A binder for this site on bacterial ribose 5-phosphate isomerase B has to cover exposed nonpolar side chains while accommodating the charged and polar groups around them. A phenylalanine and two prolines offer hydrophobic surface, bordered by helical glutamates and a loop with accessible backbone.

Target sequence: MHKVVALGADHRGYPLKEFLKENLTKLGYRVIDVGTNKPESCDYPDFARAVARKVAGGEAEFGIVIDSAGIGSAIAANKVKGIRAGVCWDITTAEQIRLHNNANVMCLGADVIAPARALEMAKKFLSTRYEPNERYDRRLKKIEDIENLR

Starting minibinder, 92 residues: MSEEEKKEIKEEVKKLLDKASEIISEQILKNEDGQKEVYVWAFVKFVKEGLEKGMSLEKVAKEIKEELEKIRGIEEFEEIYKILMEIYKALE

In silico complex, binder last:
Amino acid sequence: MHKVVALGADHRGYPLKEFLKENLTKLGYRVIDVGTNKPESCDYPDFARAVARKVAGGEAEFGIVIDSAGIGSAIAANKVKGIRAGVCWDITTAEQIRLHNNANVMCLGADVIAPARALEMAKKFLSTRYEPNERYDRRLKKIEDIENLR
Amino acid sequence: MSEEEKKEIKEEVKKLLDKASEIISEQILKNEDGQKEVYVWAFVKFVKEGLEKGMSLEKVAKEIKEELEKIRGIEEFEEIYKILMEIYKALE
């Protein structure tokens, strides 16, 4: 069974997005590529939103958004209801965001993370299951309550 | 140039782009720092996909020329430079 992954990036993340798309497709993932599809300057919130909508709407199970540092994309993606997006910078954070935070979107900084490591992070993120327990579930409920105040 | 000659040139260019893509991908996967390489890899993929979707040989030549200027003199790209130059000369 192959998971569906939405990928998005601004121009700074475009080369890394293309690299991840090629390699994840070879590994059997179905990739929804929301852009950008050109190297020209563009605005990261457009692609963060597009990925988040694919995930929140159920077309993709997970999303990966790439910009220069990953930070702005996480801010933007988290504005979409139902999205838990986090910035990851190594294999450990890519795993823990799944295990403990049940994140459905991972954000990467193309200026910070080497492409080979980003690929290993993507594989870890996509293959790791949430590890339910009372403590984690309680905290996720509190995050959801904050979201519903809006 | 005949339609058969154009087809033969396109196939040779595709083979050279595939070779370049393989070389760069290996560099990325073996290198602790592949950030410069991923830009060149993405360029090669862009041209390869463009050619498959009908990008003209003239536009391919223009794109290759611009990339050659960007990577000229960079030691880790010497082999890629030679391949892209071979493509450019075939299209010139």
């Amino acid at each position: 069974m192959h998971k569906v992954v939405a990928l998005g990036a601004d121009h700074r993340g475009y080369p890394l997005k293309e690299f991840l798309k090629e390699n994840l497709t070879k590994l059997g993932y179905r990739v929804i590529d929301v852009g950008t599809n050109k190297p020209e300057s563009c605005d990261y919130p457009d692609f963060a939103r597009a990925v988040a909508r694919k995930v929140a709407g159920g077309e993709a199970e997970f999303g990966i958004v790439i910009d220069s540092a990953g930070i702005g994309s996480a801010i933007a993606a988290n504005k979409v209801k139902g999205i838990r997006a986090g910035v990851c910078w190594d294999i450990t954070t890519a795993e823990q965001i799944r295990l403990h935070n049940n994140a459905n979107v991972m954000c990467l900084g193309a200026d910070v993370i080497a492409p080979a490591r980003a690929l290993e992070m993507a594989k870890k993120f996509l293959s790791t299951r949430y590890e339910p327990n009372e403590r984690y579930d309680r905290r996720l409920k509190k995050i959801e309550d904050i979201e519903n105040l809006r | 140039m005949s339609e058969e000659e154009k087809k033969e040139i396109k196939e040779e260019v595709k083979k050279l782009l595939d070779k370049a893509s393989e070389i760069i991908s290996e560099q990325i996967l073996k290198n602790e720092d592949g950030q410069k390489e991923v830009y060149v890899w993405a360029f090669v993929k862009f041209v390869k996909e463009g050619l498959e979707k009908g990008m003209s040989l003239e536009k391919v030549a223009k794109e290759i020329k611009e990339e050659l200027e960007k990577i000229r003199g960079i030691e880790e790209f010497e082999e890629i430079y030679k391949i892209l130059m071979e493509i450019y000369k075939a299209l010139e």

At the start, Ile28 and Leu29 in the binder's first helix lie against target Phe19, with Ile28 also reaching Pro115. The second helix lays Val38, Tyr39, Trp41 and Ala42 along the target helix bearing Pro15 and Phe19. Binder Gln35 hydrogen-bonds to the target loop, and binder Lys45 forms salt bridges with target Glu18 and Glu22. Every structure and effect on binding described here comes from computation rather than experiment.

Round 1 makes Q35F in the binder's second helix, and the modelled interface improves. Glutamine hydrogen-bonds to the backbone of target Ala110 and Asp111, whereas phenylalanine lies along Asp111, Val112, Ile113 and Ala114. Covering this loop with a broad ring appears to be worth more than hydrogen bonds that water could also supply. Phe35 enters the working design.

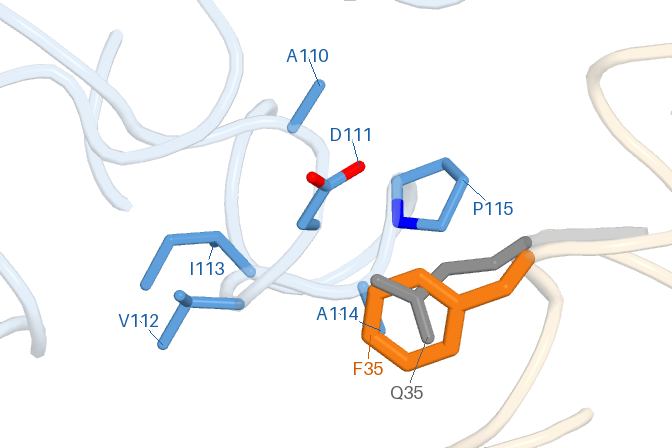
Q35F beside target Ala110 through Pro115, with the old side chain gray, the new one orange and target residues blue. Only one of the repeated predictions is pictured each time, with dashes for its possible hydrogen bonds; the text follows the consensus of the predictions, so the two can differ.

Round 2 pairs E32I, in a binder loop, with W41Q, and the design ranks far lower. Glu32 only grazes target Ala114, but Trp41 rests against target Glu18, Phe19 and Glu22. The variant cannot be placed reliably on the target. Losing the large indole ring is the likelier cause, although the edits are not separated. Neither is kept.

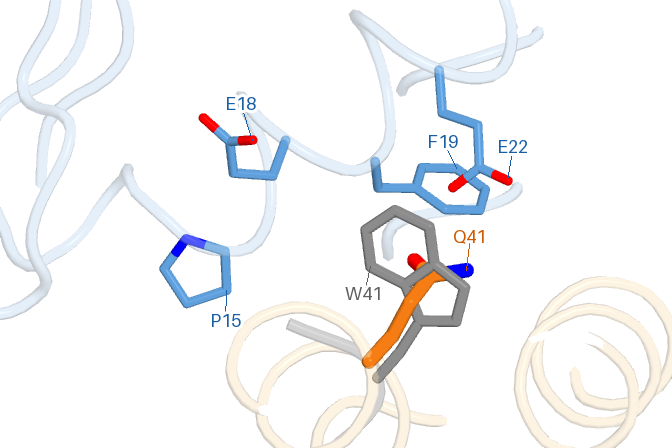
W41Q with target Pro15, Glu18, Phe19 and Glu22.

With I28M and W41M in round 3, computed binding goes down sharply. Both original residues touch target Phe19, and no dependable binding geometry emerges after their replacement. Methionine is hydrophobic but flexible, which suggests that shape or rigidity matters at one or both positions. The working design stays as it is.

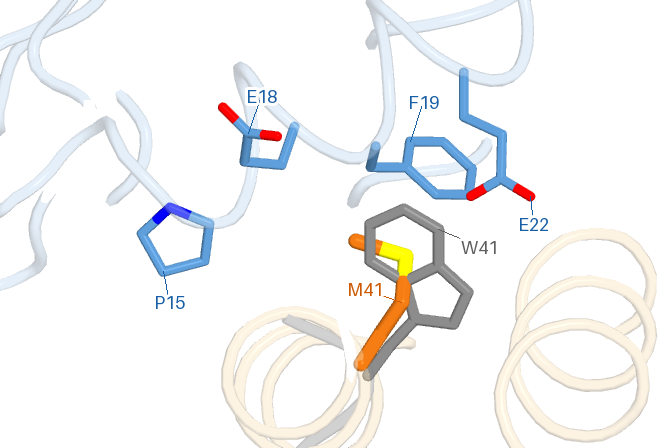
W41M near target Pro15, Glu18, Phe19 and Glu22.

Round 4 tries W41Y alone, and predicted affinity is about the same. The smaller ring keeps target Phe19 but gives up Glu18 and Glu22. Binder Lys45 loses its salt bridge to target Glu18 and also its proximity to the like-charged target Lys21, changes that may partly cancel. An aromatic ring against Phe19 seems sufficient in this setting, but with no gain, Trp41 stays.

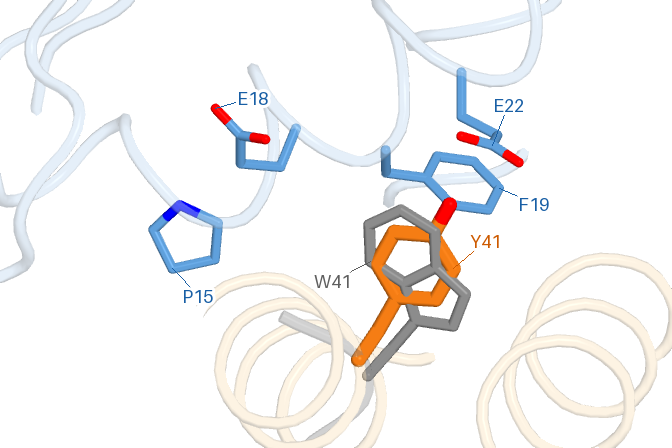
W41Y alongside target Pro15, Glu18, Phe19 and Glu22.

The edit in round 5, F35L, is predicted to weaken binding. Where phenylalanine sits firmly on target Asp111 through Ala114, leucine only brushes the loop and neighboring Pro115. Being nonpolar is apparently not enough, and leucine probably lacks the reach and flat face of the ring. Phe35 is retained.

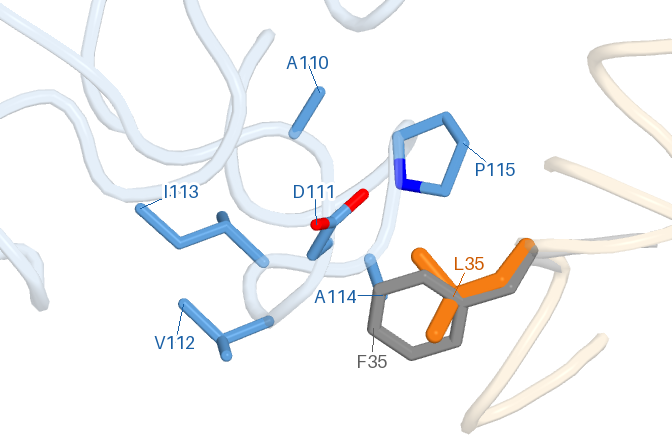
F35L against target Ala110 through Pro115.

Round 6 introduces G34M in the loop before the binder's second helix, and the design ranks much lower. Glycine makes only glancing contact with target Pro115, and the methionine variant has no trustworthy placement to inspect. There may be no room for a side chain, or the turn may need backbone angles that glycine adopts most easily. The edit is dropped.

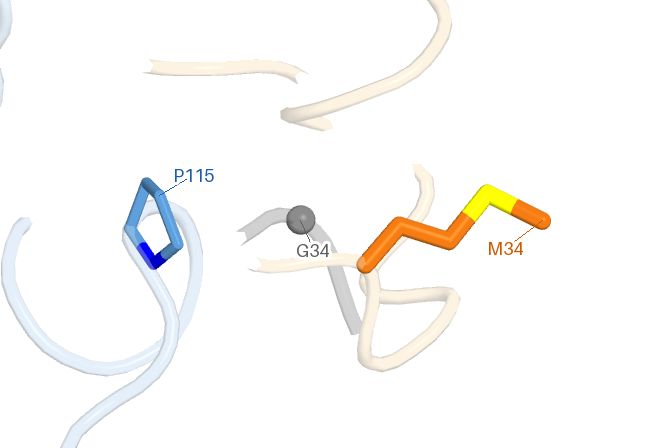
G34M next to target Pro115.

Round 7 combines F35V and A42W, and the modelled interface deteriorates greatly. Val35 still touches the same target loop residues, while Trp42 extends beyond alanine's contact with target Pro15 to Tyr14, Glu18 and Pro39. Binder Asp33 gains a salt bridge to target Arg117, and binder Tyr39 a hydrogen bond to the backbone of target Arg12. However, binder Leu29 leaves target Phe19, and binder Lys45 parts from target Glu18 and Lys21. The bulky tryptophan may shift the binder off its hydrophobic seat, though the smaller valine could share the blame. Both edits are discarded.

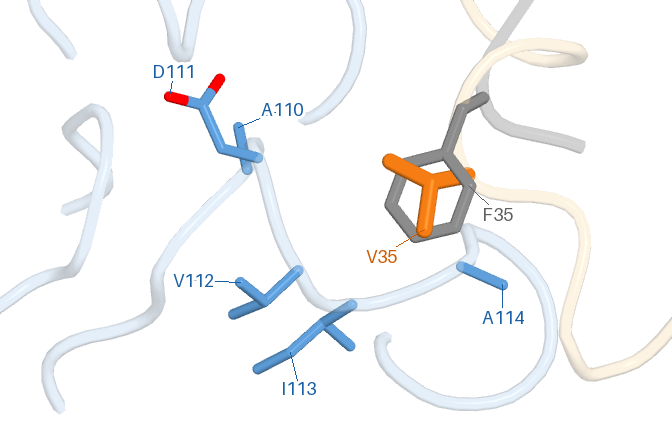
F35V with target Ala110 through Ala114.

In round 8, L29F and I87V are made together, and predicted affinity is higher. Leu29 meets only target Phe19, whereas Phe29 also reaches Ala116 and Leu119, spanning two target helices. Position 87, in the binder's fourth helix, has no lasting target contact before or after. The wider nonpolar coverage is therefore the more plausible explanation, though it is not tested alone. Both edits carry forward.

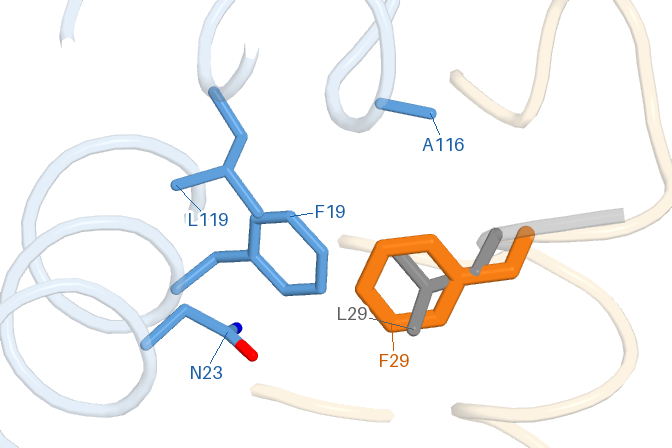
L29F among target Phe19, Asn23, Ala116 and Leu119.

Round 9 brings Y39R and E49N to the second helix, and computed binding goes up. Arginine only skims target Pro15, where tyrosine has a firm contact, and binder Lys45 loses its salt bridge to target Glu18. Asn49, however, removes a binder carboxylate from the vicinity of that same glutamate. Both edits make the binder more positive near an acidic stretch, so electrostatics may explain the gain, without either earning sole credit. Both join the working design.

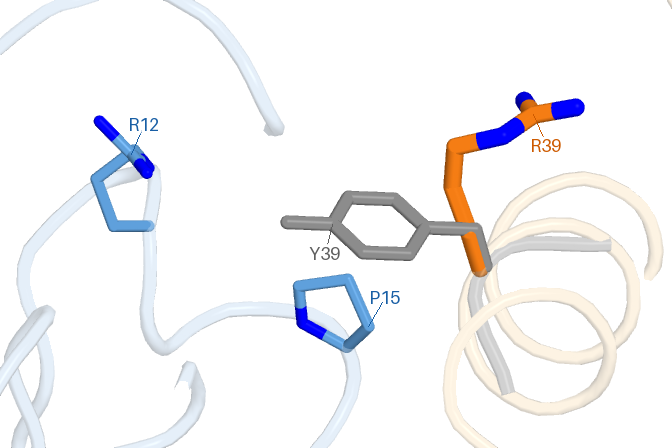
Y39R near target Arg12 and Pro15.

After F35Y in round 10, the design ranks lower. Tyrosine preserves the contacts with target Asp111 through Ala114 and adds hydrogen bonds to the backbone of Val112, Ile113 and Ala114, so the contacts alone do not explain the decline. Stripping water from the hydroxyl may cost more than those bonds return. Phenylalanine remains.

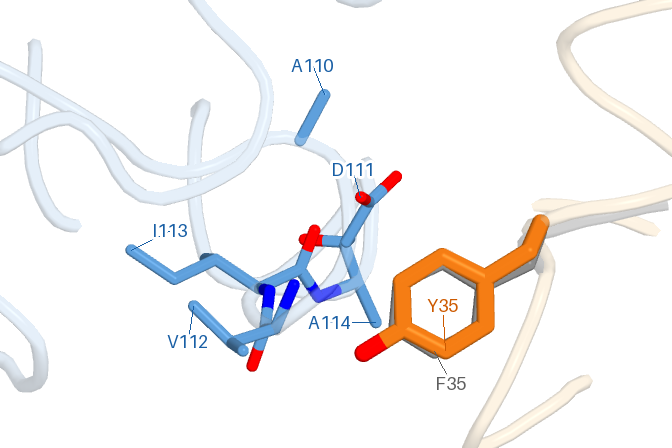
F35Y beside target Ala110 through Ala114.

Round 11 applies G34R and V38L, and predicted affinity is far lower. In the working design, Gly34 lightly touches target Ala114 and Pro115, while Val38 nestles among target Pro15, Phe19 and Pro115. The variant's position on the target is too uncertain to interpret. Together with round 6, this casts suspicion on replacing glycine, although leucine may contribute. Neither edit is adopted.

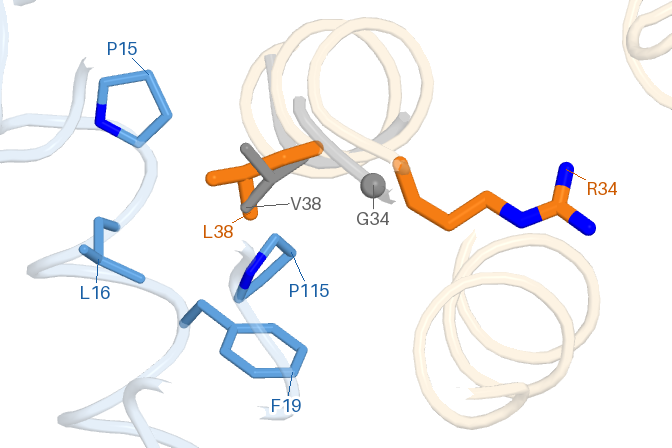
V38L and G34R with target Pro15, Leu16, Phe19 and Pro115.

F29W and R39E, the edits of round 12, are predicted to weaken binding. Tryptophan touches target Ala116 as well as Phe19 and Leu119, the two that Phe29 holds at this stage, and Glu39 sits more firmly on target Pro15 than arginine does. Lost packing is thus no explanation. A negative charge facing the acidic target helix is a possible cause, as is an awkward fit of the larger ring. Phe29 and Arg39 stay.

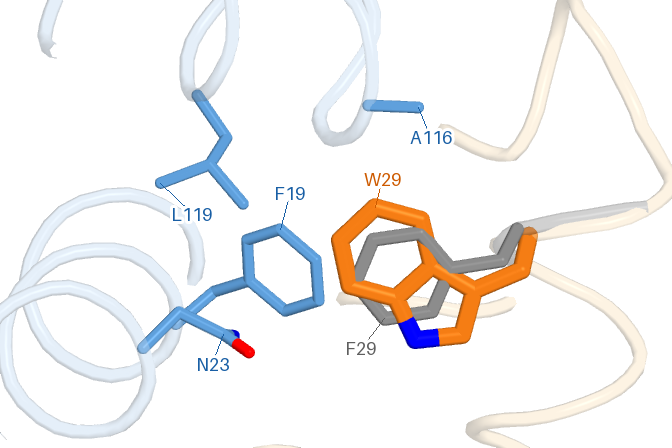
F29W among target Phe19, Asn23, Ala116 and Leu119.

Round 13 makes F46Y, farther along the second helix, and the ranking is essentially unchanged. Phenylalanine here grazes target Tyr14, Asn37 and Pro39, while tyrosine settles against target Lys38 and Pro39. This part of the interface seems to accept either ring, and the working design keeps Phe46.

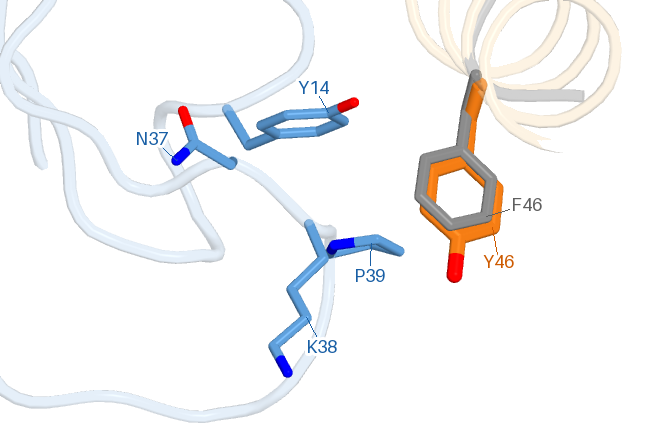
F46Y near target Tyr14, Asn37, Lys38 and Pro39.

With I28Q in round 14, the modelled interface deteriorates. Isoleucine bridges target Phe19 and Pro115, but glutamine finds no stable partner, and neighboring binder Phe29 loses target Leu119. Elsewhere, binder Lys59 gains a salt bridge to target Glu40, which also comes near the like-charged binder Glu63. A polar amide appears to be a poor substitute in this hydrophobic cluster, so Ile28 is kept.

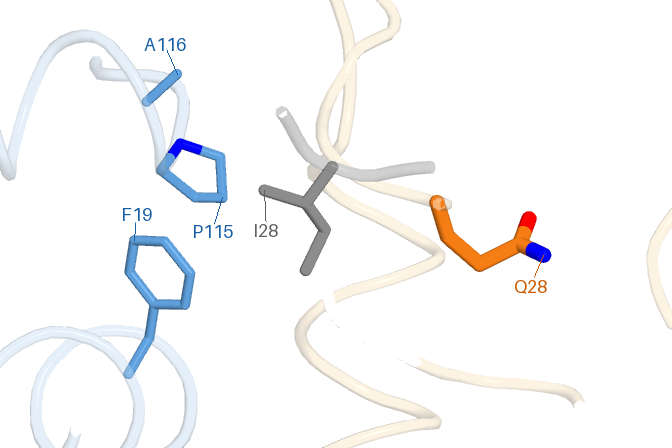
I28Q with target Phe19, Pro115 and Ala116.

Round 15 places S25M in the first helix, and the design ranks higher. Serine makes no persistent contact with the target, whereas methionine reaches target Phe19 from about one helical turn before binder Ile28 and Phe29. Its long nonpolar chain probably buries more of that ring without crowding the residues already there. Met25 is carried forward.

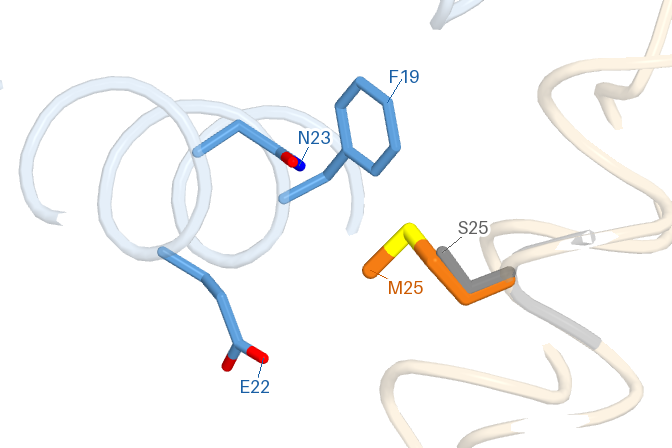
S25M beside target Phe19, Glu22 and Asn23.

Round 16 tests I28W, and computed binding goes down steeply. Isoleucine's contacts with target Phe19 and Pro115 give way to a complex that cannot be modelled with confidence. Tryptophan is probably too large for the space. Read alongside the glutamine and methionine variants, this suggests a position that needs both nonpolar character and a compact shape. Isoleucine stays.

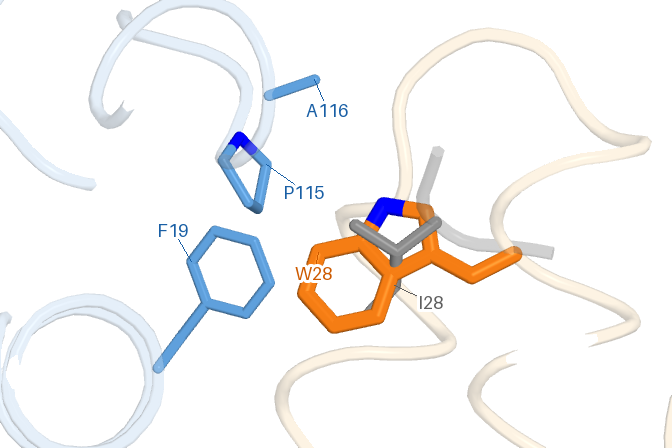
I28W against target Phe19, Pro115 and Ala116.

Round 17 joins V38L with W41Y, and predicted affinity is lower. Leucine keeps valine's contacts and adds target Leu16, tyrosine holds target Glu18 and Phe19 but loses Glu22, and binder Met25 gains target Asn23. The longer leucine may crowd a space that suits valine, but the smaller ring at position 41 could also be responsible. Both edits are set aside.

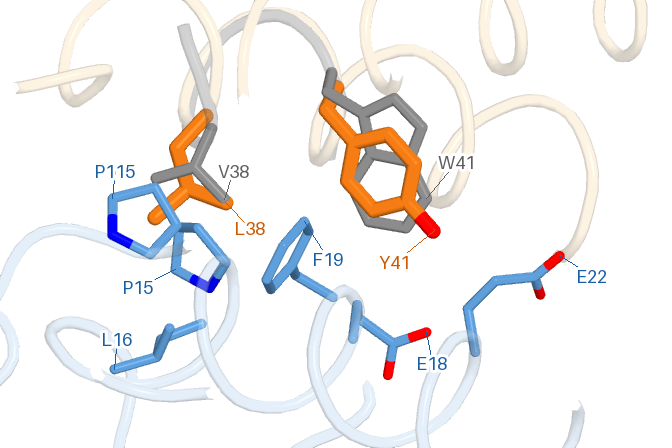
V38L and W41Y with target Pro15, Leu16, Glu18, Phe19, Glu22 and Pro115.

In round 18, W41Y comes with E92Q at the binder's C terminus, and the design ranks lower. Position 92 has no sustained target contact in either form. Of tryptophan's partners, tyrosine retains only target Phe19, and binder Lys45 loses its salt bridge to target Glu22, although binder Met25 again picks up target Asn23. Tyrosine may cost more than in round 4 because Lys45 now gives up its only salt bridge, but an effect of E92Q cannot be excluded. Neither edit is kept.

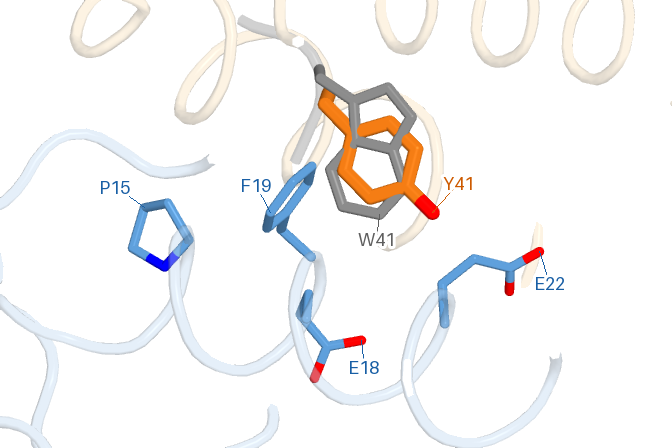
W41Y near target Pro15, Glu18, Phe19 and Glu22.

The best design overall is the working design from round 15, carrying S25M, L29F, Q35F, Y39R, E49N and I87V. It ranks far higher than the start, and its interface is predicted with confidence.

Final sequence: MSEEEKKEIKEEVKKLLDKASEIIMEQIFKNEDGFKEVRVWAFVKFVKNGLEKGMSLEKVAKEIKEELEKIRGIEEFEEIYKILMEVYKALE

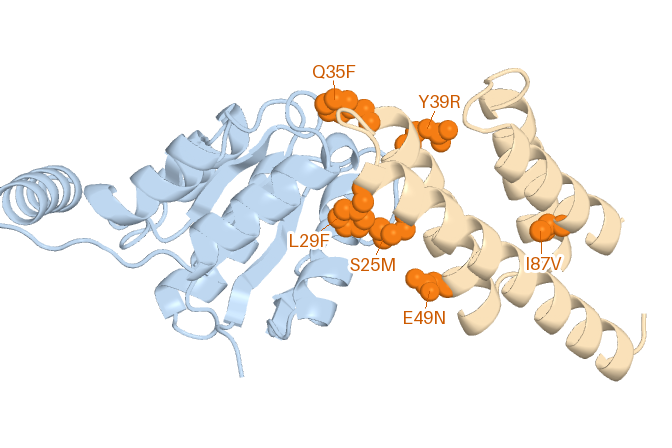
The final complex, with the target pale blue, the binder pale orange and side chains that differ from the start as orange spheres.

The predictions favor a binder that surrounds target Phe19 with well-fitted hydrophobic side chains. Here that means a long Met25, an aromatic Phe29 extending to target Leu119, and compact, branched Ile28 and Val38, which also meet target Pro115. Binder Trp41 completes the cluster, with tyrosine a match for it in only one setting. Against the target loop from Asp111 to Ala114, phenylalanine at binder position 35 is preferred to glutamine, leucine or tyrosine. Around this core in the final model, binder Ala42 rests on target Pro15, binder Phe46 lies against target Lys38 and Pro39, and binder Lys45 pairs with target Glu22.

The predictions also favor keeping glycine at binder position 34 and avoiding polar or very bulky residues at 28. Paired edits argue, less firmly, for neutral or positive residues at 39 and 49, and against losing the ring at 41 or adding bulk at 38 and 42. Extra contacts and hydrogen bonds do not by themselves raise predicted affinity on this target, where nonpolar coverage seems to help most when it leaves the packing around target Phe19 intact.